Designing a minibinder against a DUF3617 domain-containing protein

The site on this DUF3617 domain-containing protein from Aurantiacibacter luteus posed a mixed chemical problem. Its strands, helices and loops formed a broad nonpolar surface, rich in flexible methionines, alongside glutamates, asparagines and glutamines. A binder had to cover the greasy surface without stripping water from polar groups and leaving them unpaired. Every structure here was computed, and every outcome was inferred from those models, with nothing measured.

The target sequence: MRPQAGQYRVTTELLEFSMPGAPAGAADMIRQQMAENQGSEYCLTQAEVDEGYEEMARRSQEAGENCSFRRFDANGGNIDAEMVCATPGQGEMTVTMTGRGTPTSSVMETRLTGSLPGMGEMAMRARATHERIGDC

The starting binder, 92 residues long: MARADESELRVVERKDDDGRDVVVLRRRDANGNESELARYPATAPNRAFLLFMMYALFPVLLTDGYEGVRLRIYEDDDGTLVADLTYRRRRR

Predicted starting complex, target first:
């Protein structure tokens, strides 16, 4: 299901953070960076809607030099994707992205798991909500 | 050169004024204003945390309607690890 072009508002929240040995206040710092996006707005143009999920996947693949999709599925407007990011000597991180919505509202959950050199398993989960609030 | 209206988050290891190894998170906003958001001793947990945050913010920015999102993790000429995340706000 394709989103309707229009003005959107985004909210983002941290749902889970787990890191053995994290510095004090680590989760709050991540939330603070996500708060930079609270209530931000953007215009989704019809041209962008017409590009579809295939172009979104291509741009996302190109955005992470150290990352590549293991899978990307956008059937029926639902997104189910897995991306692996690795830097030699720095371990491997796996990102999953699941998205659901209607033409005017969507929720995307991201989950990051993996380990880095000298560390135990780390995890993060976040949710981004996009709501159409009008025309651009 | 950085694009106008581009924001940047950057993690870099370096020595502080006392010669101690630190890992630093810095931000340059869309107006070019720079700030230091965090500074820790360059221990493995602290390095891992800041790197993990960059990995975590990357997909969040991809899904939040930003454009020009780019994550790079590389070693500079001195062999020092750098993580760099750039993005632009979409037209409002």
């Amino acid at each position: 299901m394709r989103p309707q072009a229009g003005q959107y508002r985004v909210t983002t929240e941290l749902l889970e953070f787990s890191m053995p040995g994290a510095p004090a206040g680590a989760a709050d710092m991540i939330r603070q960076q996500m708060a930079e996006n609270q209530g931000s707005e953007y215009c989704l143009t019809q041209a962008e809607v017409d590009e579809g999920y295939e172009e979104m996947a291509r741009r996302s693949q190109e955005a992470g030099e150290n990352c590549s999709f293991r899978r990307f599925d956008a059937n029926g407007g639902n997104i189910d994707a897995e991306m692996v990011c690795a830097t030699p000597g720095q371990g491997e991180m796996t990102v999953t992205m699941t998205g659901r919505g209607t033409p005017t509202s969507s929720v995307m959950e991201t989950r990051l798991t993996g380990s880095l050199p000298g560390m135990g398993e780390m995890a993060m989960r976040a949710r981004a909500t996009h709501e159409r609030i009008g025309d651009c | 050169m950085a694009r106008a209206d581009e924001s940047e988050l950057r993690v870099v290891e370096r020595k502080d004024d006392d010669g101690r190894d630190v890992v630093v998170l810095r931000r340059r906003d869309a107006n070019g204003n720079e700030s230091e958001l965090a500074r820790y001793p360059a221990t493995a947990p602290n390095r891992a945390f800041l790197l993990f945050m960059m990995y975590a913010l990357f997909p969040v920015l991809l899904t939040d309607g930003y454009e020009g999102v780019r994550l790079r993790i590389y070693e500079d000429d001195d062999g020092t690890l750098v993580a760099d995340l750039t993005y632009r706000r979409r037209r409002r």

Each candidate was made by substituting binder residues in the incumbent, the best design so far, and was then compared with it. Substitutions were carried forward only when a candidate became the new incumbent.

Candidate 1 changed L to Q at position 57 and R to M at position 92. In the binder's helix, L57 had rested against target Q33, while the terminal R92 had grazed target Q7 and E41 to C43. The predicted effect was strongly negative. No reliable bound arrangement emerged, so neither substitution could be singled out.

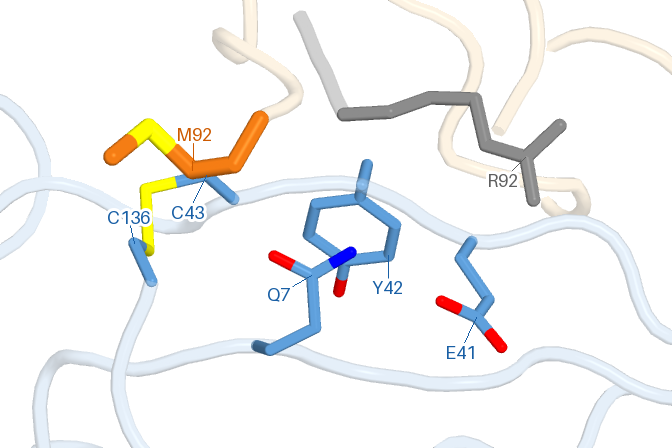
R to M at position 92 is overlaid on the earlier pose near target Q7, E41, Y42 and C43, with the old side chain gray, the new one orange and target residues blue. In every panel, a dashed line is a polar contact in that particular model; a bond that most other predictions lack is treated as absent in the text.

Candidate 2 combined N to S at position 46 with R to Q at position 91. The binder's helical N46 had brushed target P23, and R91 in its tail had made a backbone-to-backbone hydrogen bond with target C43. The pair was predicted to be severely damaging. The binder could not be placed with confidence, a result that the modest roles of the old side chains did not explain.

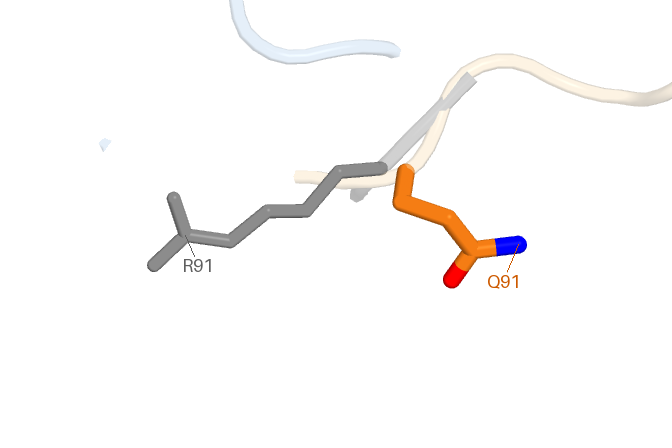
R to Q at position 91 is overlaid on the earlier pose, with no target residue near enough to draw.

Candidate 3 carried L to V at position 57 and R to Y at position 90. Binder L57 had touched target Q33. In the tail, R90 had lain against target Y42, hydrogen-bonded to the backbone of C43 and formed a salt bridge with E48. The predicted effect was sharply negative, and the binding geometry became uncertain. Tyrosine's lack of charge and valine's poor fit to helices were both plausible causes.

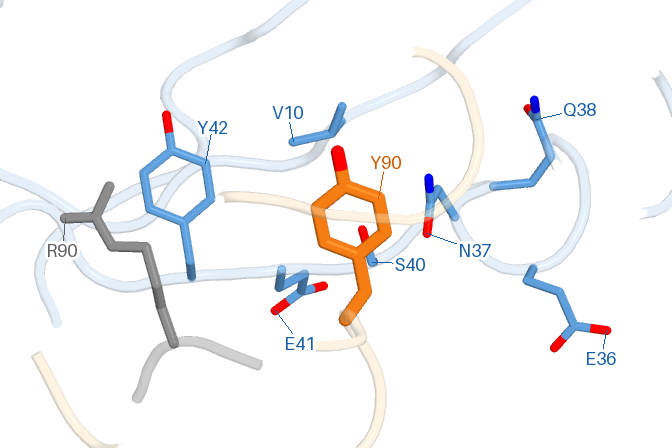
R to Y at position 90 is overlaid on the earlier pose near target E36, N37, E41 and Y42.

Candidate 4 changed Y to W at position 40 and L to I at position 61. From a binder strand, Y40 had covered target P23 and M29, while the helical L61 had just reached target N37. These substitutions were predicted to be damaging. Tryptophan kept target M29 but lost P23, and isoleucine stayed marginal. The larger ring may have fitted this patch less well.

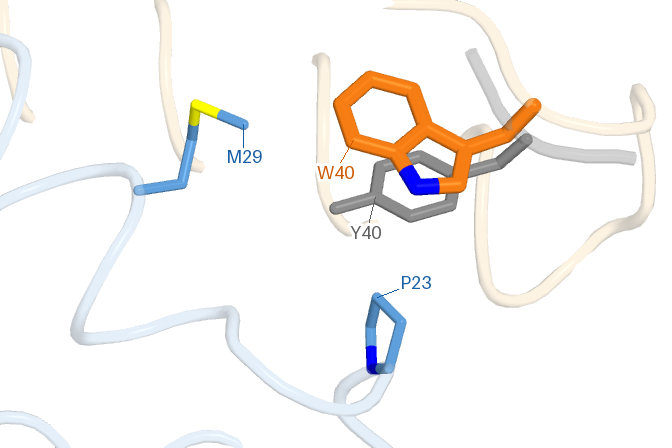
Y to W at position 40 appears beside target P23 and M29.

Candidate 5 paired A to Y at position 38 with L to A at position 71, both in binder strands. A38 had touched target M29, and the backbone of L71 had hydrogen-bonded to those of target A63 and E65. The predicted effect was negative. Both new residues retained these contacts, although binder R90 lost its hydrogen bond to target C43. The local contacts offered no clear explanation.

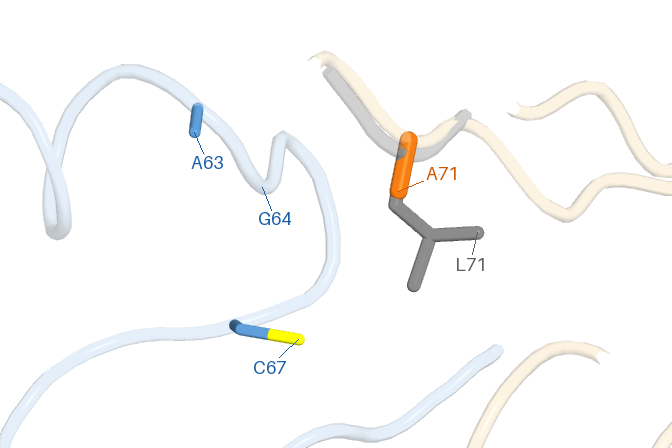
L to A at position 71 is shown with target A63, G64 and C67.

Candidate 6 changed L to D at position 57 and L to A at position 61, where the leucines had met target Q33 and skimmed N37, respectively. This was predicted to be damaging. Neither replacement held a lasting contact, and the binder's Y66 and I73 lost their packing against target N37 and T87. Shortening both side chains and adding a charge probably loosened this side of the helix.

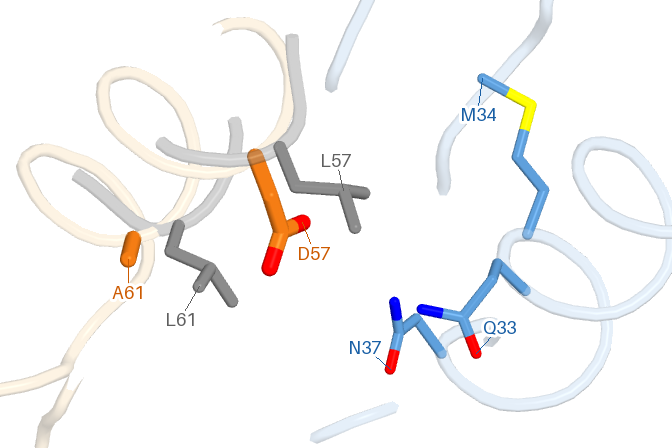
L to D at position 57 and L to A at position 61 appear near target Q33, M34 and N37.

Candidate 7 introduced A to K at position 48 and L to R at position 71. The helical A48 had nestled against target L116 and M119, and L71 had paired with the target backbone at A63 and E65. A strongly negative effect was predicted. Lysine kept alanine's partners and added a hydrogen bond to the backbone of target P117, but arginine lost the backbone pairing. Binder Y55 also left target L112, and D64 lost its bond to target T12. A long, charged side chain at 71 may have displaced the strand.

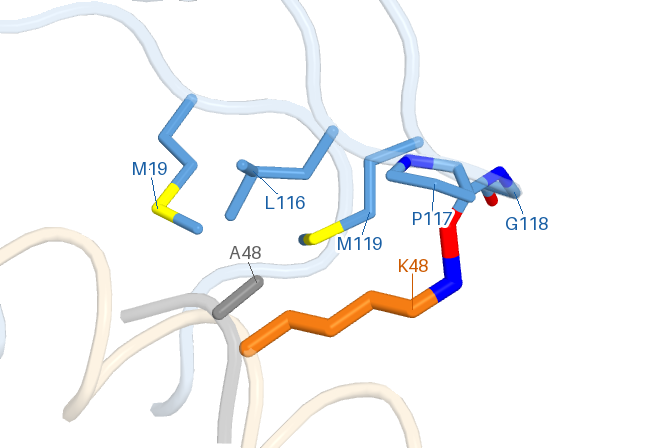
A to K at position 48 is shown with target M19 and the loop from L116 to M119.

Candidate 8 changed A to G at position 48, which had faced target L116 and M119, and L to M at position 57, which had faced target Q33. The pair was predicted to be tolerated, and the incumbent stayed. Glycine only skimmed the target, whereas methionine preserved the Q33 contact, presumably because a flexible nonpolar chain could stand in for leucine.

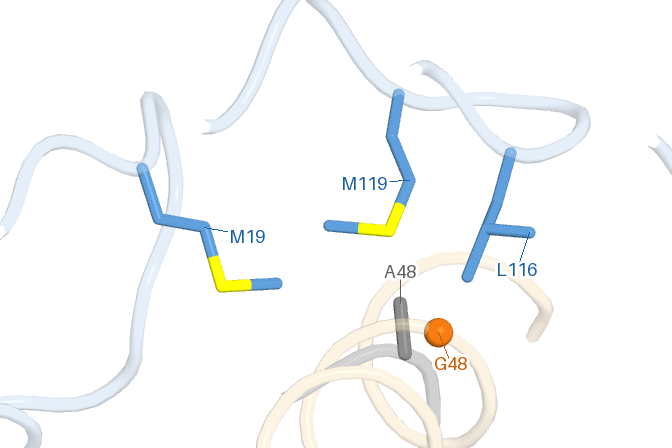
A to G at position 48 appears with target M19, L116 and M119.

Candidate 9 combined R to P at position 27 with L to F at position 57. From a binder strand, R27 had formed a salt bridge with target E36, while L57 had met target Q33. The prediction was of severe damage, with no dependable placement of the binder. Proline removed the charge and may have distorted the strand, and the rigid phenyl ring may have crowded the target helix.

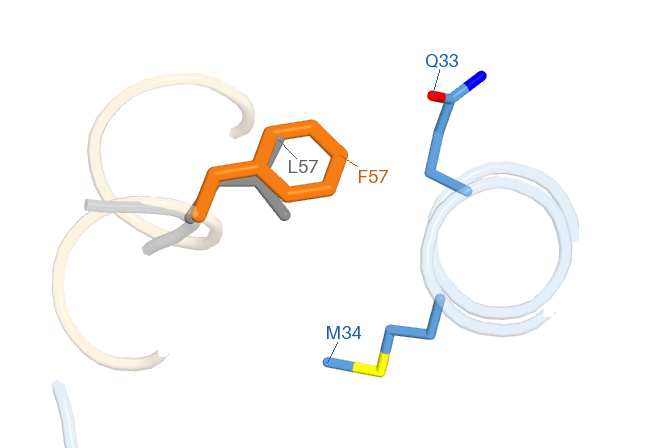
L to F at position 57 is shown beside target Q33 and M34.

Candidate 10 changed F to I at position 52 and R to F at position 72. The helical F52 had sat among target F17, M93, L112 and M122 to M124, and the strand residue R72 had leaned on target E65. The predicted effect was about neutral, so neither was kept. Isoleucine retained target M93 and M122 and shifted toward M19, L116 and M119, while the new phenylalanine still met E65. Added nonpolar packing elsewhere may have offset hydrogen bonds lost by binder D64 and Y66.

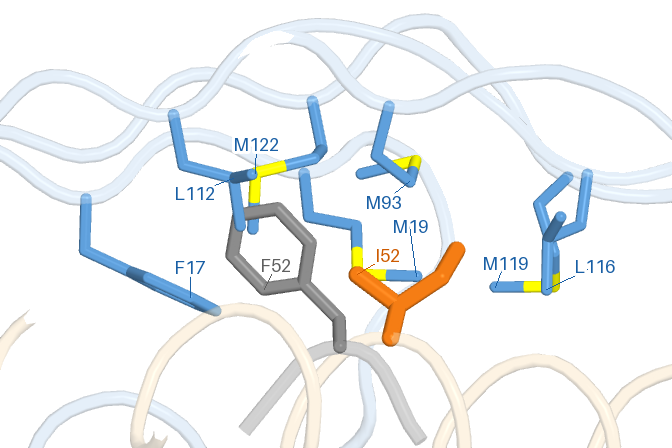
F to I at position 52 appears among target F17, M19, M93, L112, L116, M119 and M122.

Candidate 11 carried F to M at position 49 and F to Y at position 58, both in the helix. F49 had spread across target F17, M19, P23, A26, M29 and I30, and F58 across target A63, G64, C67 and M83. The substitutions were predicted to be tolerated, without displacing the incumbent. Methionine kept only target M19, P23 and A26, and tyrosine only C67 and M83, suggesting that some of the original packing was dispensable.

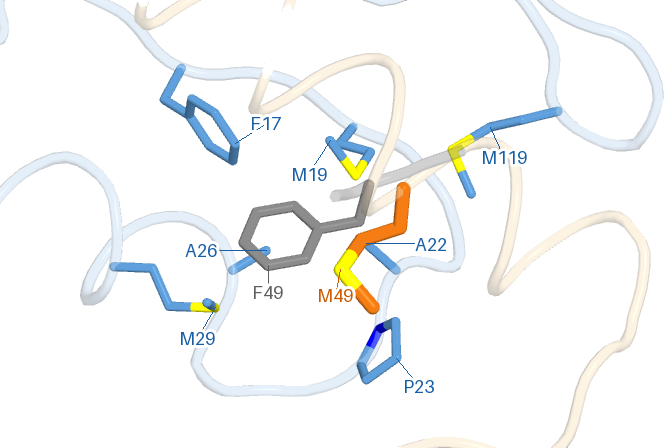
F to M at position 49 is shown with target F17, M19, P23, A26 and M29.

Candidate 12 changed R to K at position 27 and R to P at position 91. The former arginine had paired with target E36, and the latter had bonded through its backbone to target C43. The predicted effect was positive, and both substitutions entered a new incumbent. Lysine kept the salt bridge and added packing and a hydrogen bond with target Q33, while proline preserved the backbone bond. Binder D64 also gained a backbone hydrogen bond with target N37. Lysine's shorter reach may have suited the target helix, or proline may have steadied the tail.

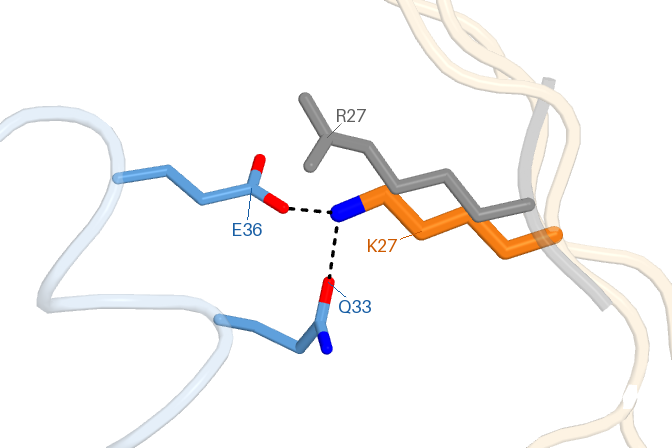
R to K at position 27 appears beside target Q33 and E36.

Candidate 13 paired K to R at position 27 with R to Q at position 90. Binder K27 had engaged target Q33 and E36, and R90 had engaged target Y42, C43 and E48. This was predicted to be highly damaging, and no convincing complex formed in the model. Because arginine at 27 had supported an interface in the starting design, the loss of R90 was the likelier cause.

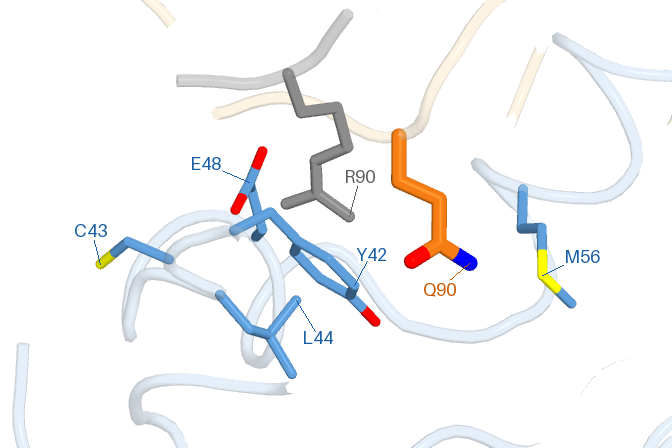
R to Q at position 90 is overlaid on the earlier pose near target Y42, C43, L44 and E48.

Candidate 14 changed A to L at position 56 and Y to R at position 66. The helical A56 had touched target M124, and the loop residue Y66 had lain against target N37. The predicted effect was strongly negative. Leucine reached target I30 as well as M124, but arginine found no stable partner, and binder K27 lost its hydrogen bond to target Q33. Extra bulk may have wedged the surfaces apart, though losing the tyrosine could have mattered as much.

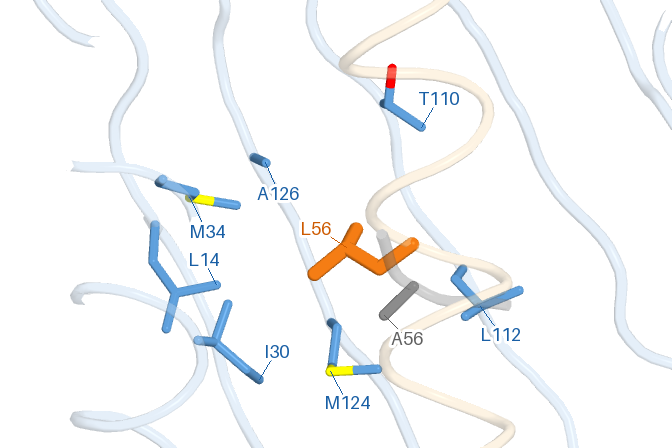
A to L at position 56 is shown among target I30, M34, L112 and M124.

Candidate 15 combined F to L at position 52 with D to S at position 64. Binder F52 had contacted target F17, M93, L112, M122 and A123. In the loop after the helix, D64 had touched target T12 and made a backbone hydrogen bond with N37. The pair was predicted to be advantageous, and this candidate became the incumbent. Leucine settled among target M19, M93, L116, M119 and M122, serine kept the backbone bond, and binder L51 regained target L116. Isoleucine had reached the same partners in candidate 10 without a net gain, so leucine's preference for helices or the removal of aspartate's charge may have made the difference.

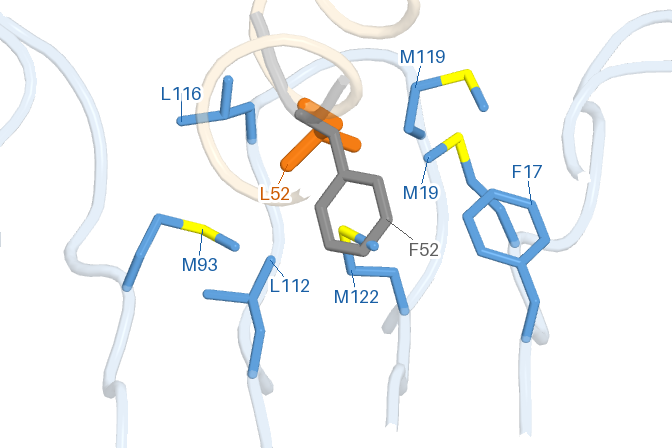
F to L at position 52 appears among target F17, M19, M93, L112, L116, M119 and M122.

Candidate 16 changed K to M at position 27 and R to F at position 70. These strand residues had formed salt bridges with target E36 and E65, respectively, and the lysine had also bonded to target Q33. A negative effect was predicted. Methionine scarcely reached Q33, phenylalanine lay along target E62 to E65, and binder S64 and R89 lost hydrogen bonds around target N37. The added packing apparently could not repay the lost polar interactions.

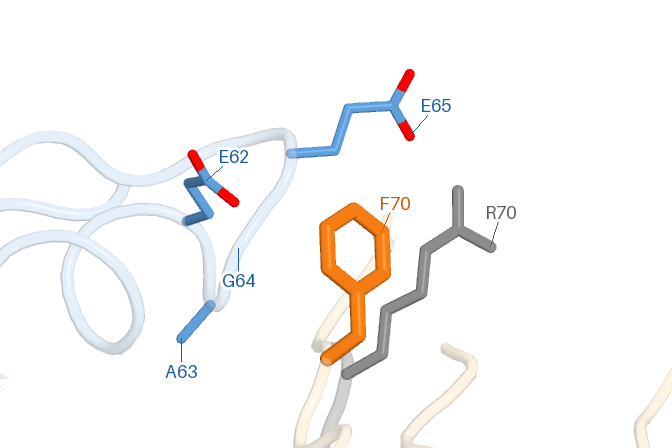
R to F at position 70 is shown with target E62, A63, G64 and E65.

Candidate 17 carried L to V at position 51 and L to M at position 52. Both leucines had touched target L116, with L52 also meeting the surrounding methionines. The predicted effect was essentially neutral, leaving the incumbent in place. Both replacements kept those partners, and methionine added target S115. This pliable patch seemed to accept several nonpolar shapes.

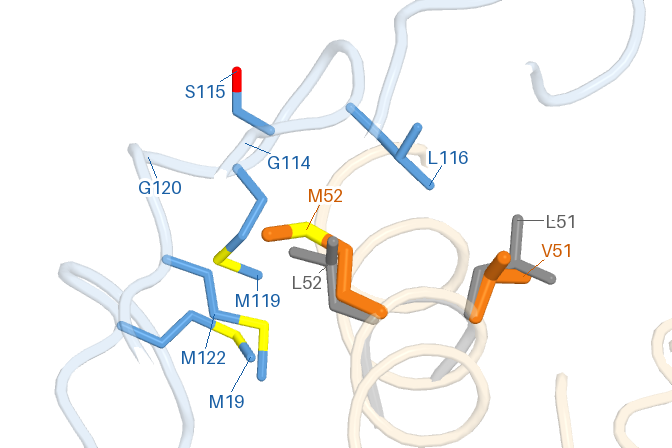
L to V at position 51 and L to M at position 52 appear near target M19, S115, L116, M119 and M122.

Candidate 18 changed M to R at position 53 and R to W at position 90. The helical M53 had fitted against target F17, A26, M29 and I30, while R90 had held target Y42, C43 and E48. These substitutions were predicted to be severely damaging. The new arginine left the nonpolar patch to hydrogen-bond with target Q33, and tryptophan merely grazed E48. The binder had probably given up a hydrophobic anchor and a charged one together.

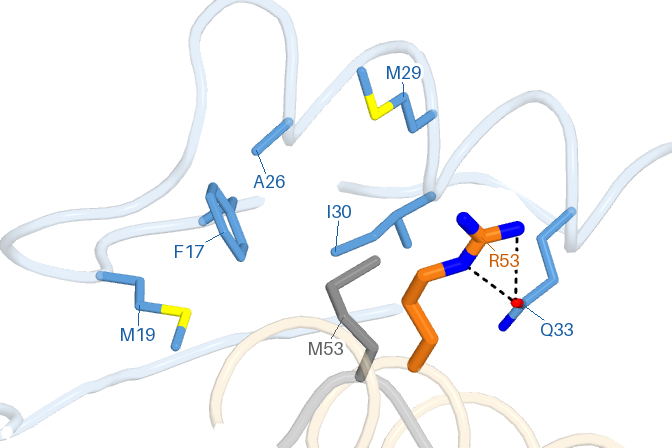
M to R at position 53 is shown with target F17, A26, M29, I30 and Q33.

Candidate 19 paired R to K at position 72 with I to V at position 73. On their binder strand, R72 had rested on target E65, and I73 had lightly touched target N66, T87 and P88. The pair was predicted to be tolerated and was not carried forward. Lysine stayed against E65 and valine settled on N66, as seemed reasonable for such conservative substitutions.

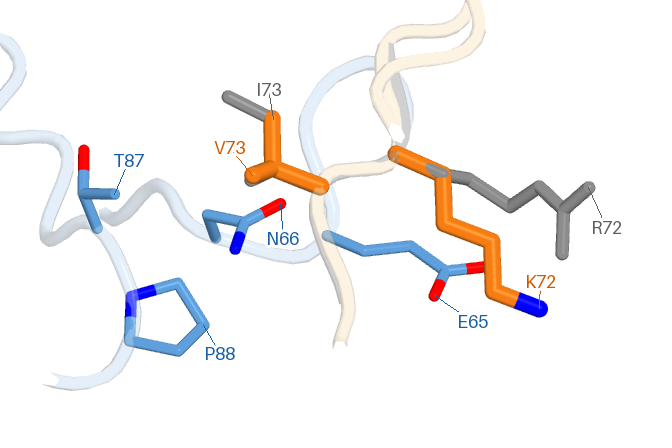
R to K at position 72 and I to V at position 73 appear beside target E65, N66, T87 and P88.

The best design overall was candidate 15, carrying R to K at position 27, F to L at position 52, D to S at position 64 and R to P at position 91. Relative to the start, their combined predicted effect was strongly positive, and the interface was modelled with confidence.

The final sequence: MARADESELRVVERKDDDGRDVVVLRKRDANGNESELARYPATAPNRAFLLLMMYALFPVLLTSGYEGVRLRIYEDDDGTLVADLTYRRRPR

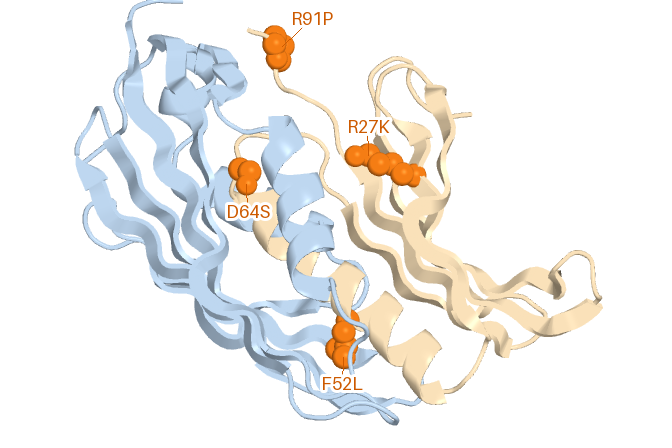
The whole final complex is shown with the target pale blue, the binder pale orange and the side chains that differ from the start as orange spheres.

For this target, the predictions favored a nonpolar helix face, with binder F49, L52, M53, Y55, A56, L57, F58 and P59 covering the methionine-rich surface. Leucine or methionine suited positions 52 and 57, and the best design kept a small residue at 56 and a nonpolar one at 53. Around that core, the models favored positive side chains opposite glutamates: K27 for target E36, R70 for target E65 and especially R90 for target E48. Backbone hydrogen bonds from binder positions 64, 71 and 91 completed the rim, with serine, leucine and proline there in the best design.

Because substitutions always came in pairs, each of these preferences remained an inference. Within that limit, the predictions argued against replacing R90, removing the charges at 27 and 70, adding bulk at 56, exchanging L71 for alanine or arginine, and placing charged or polar side chains at 53 or 57.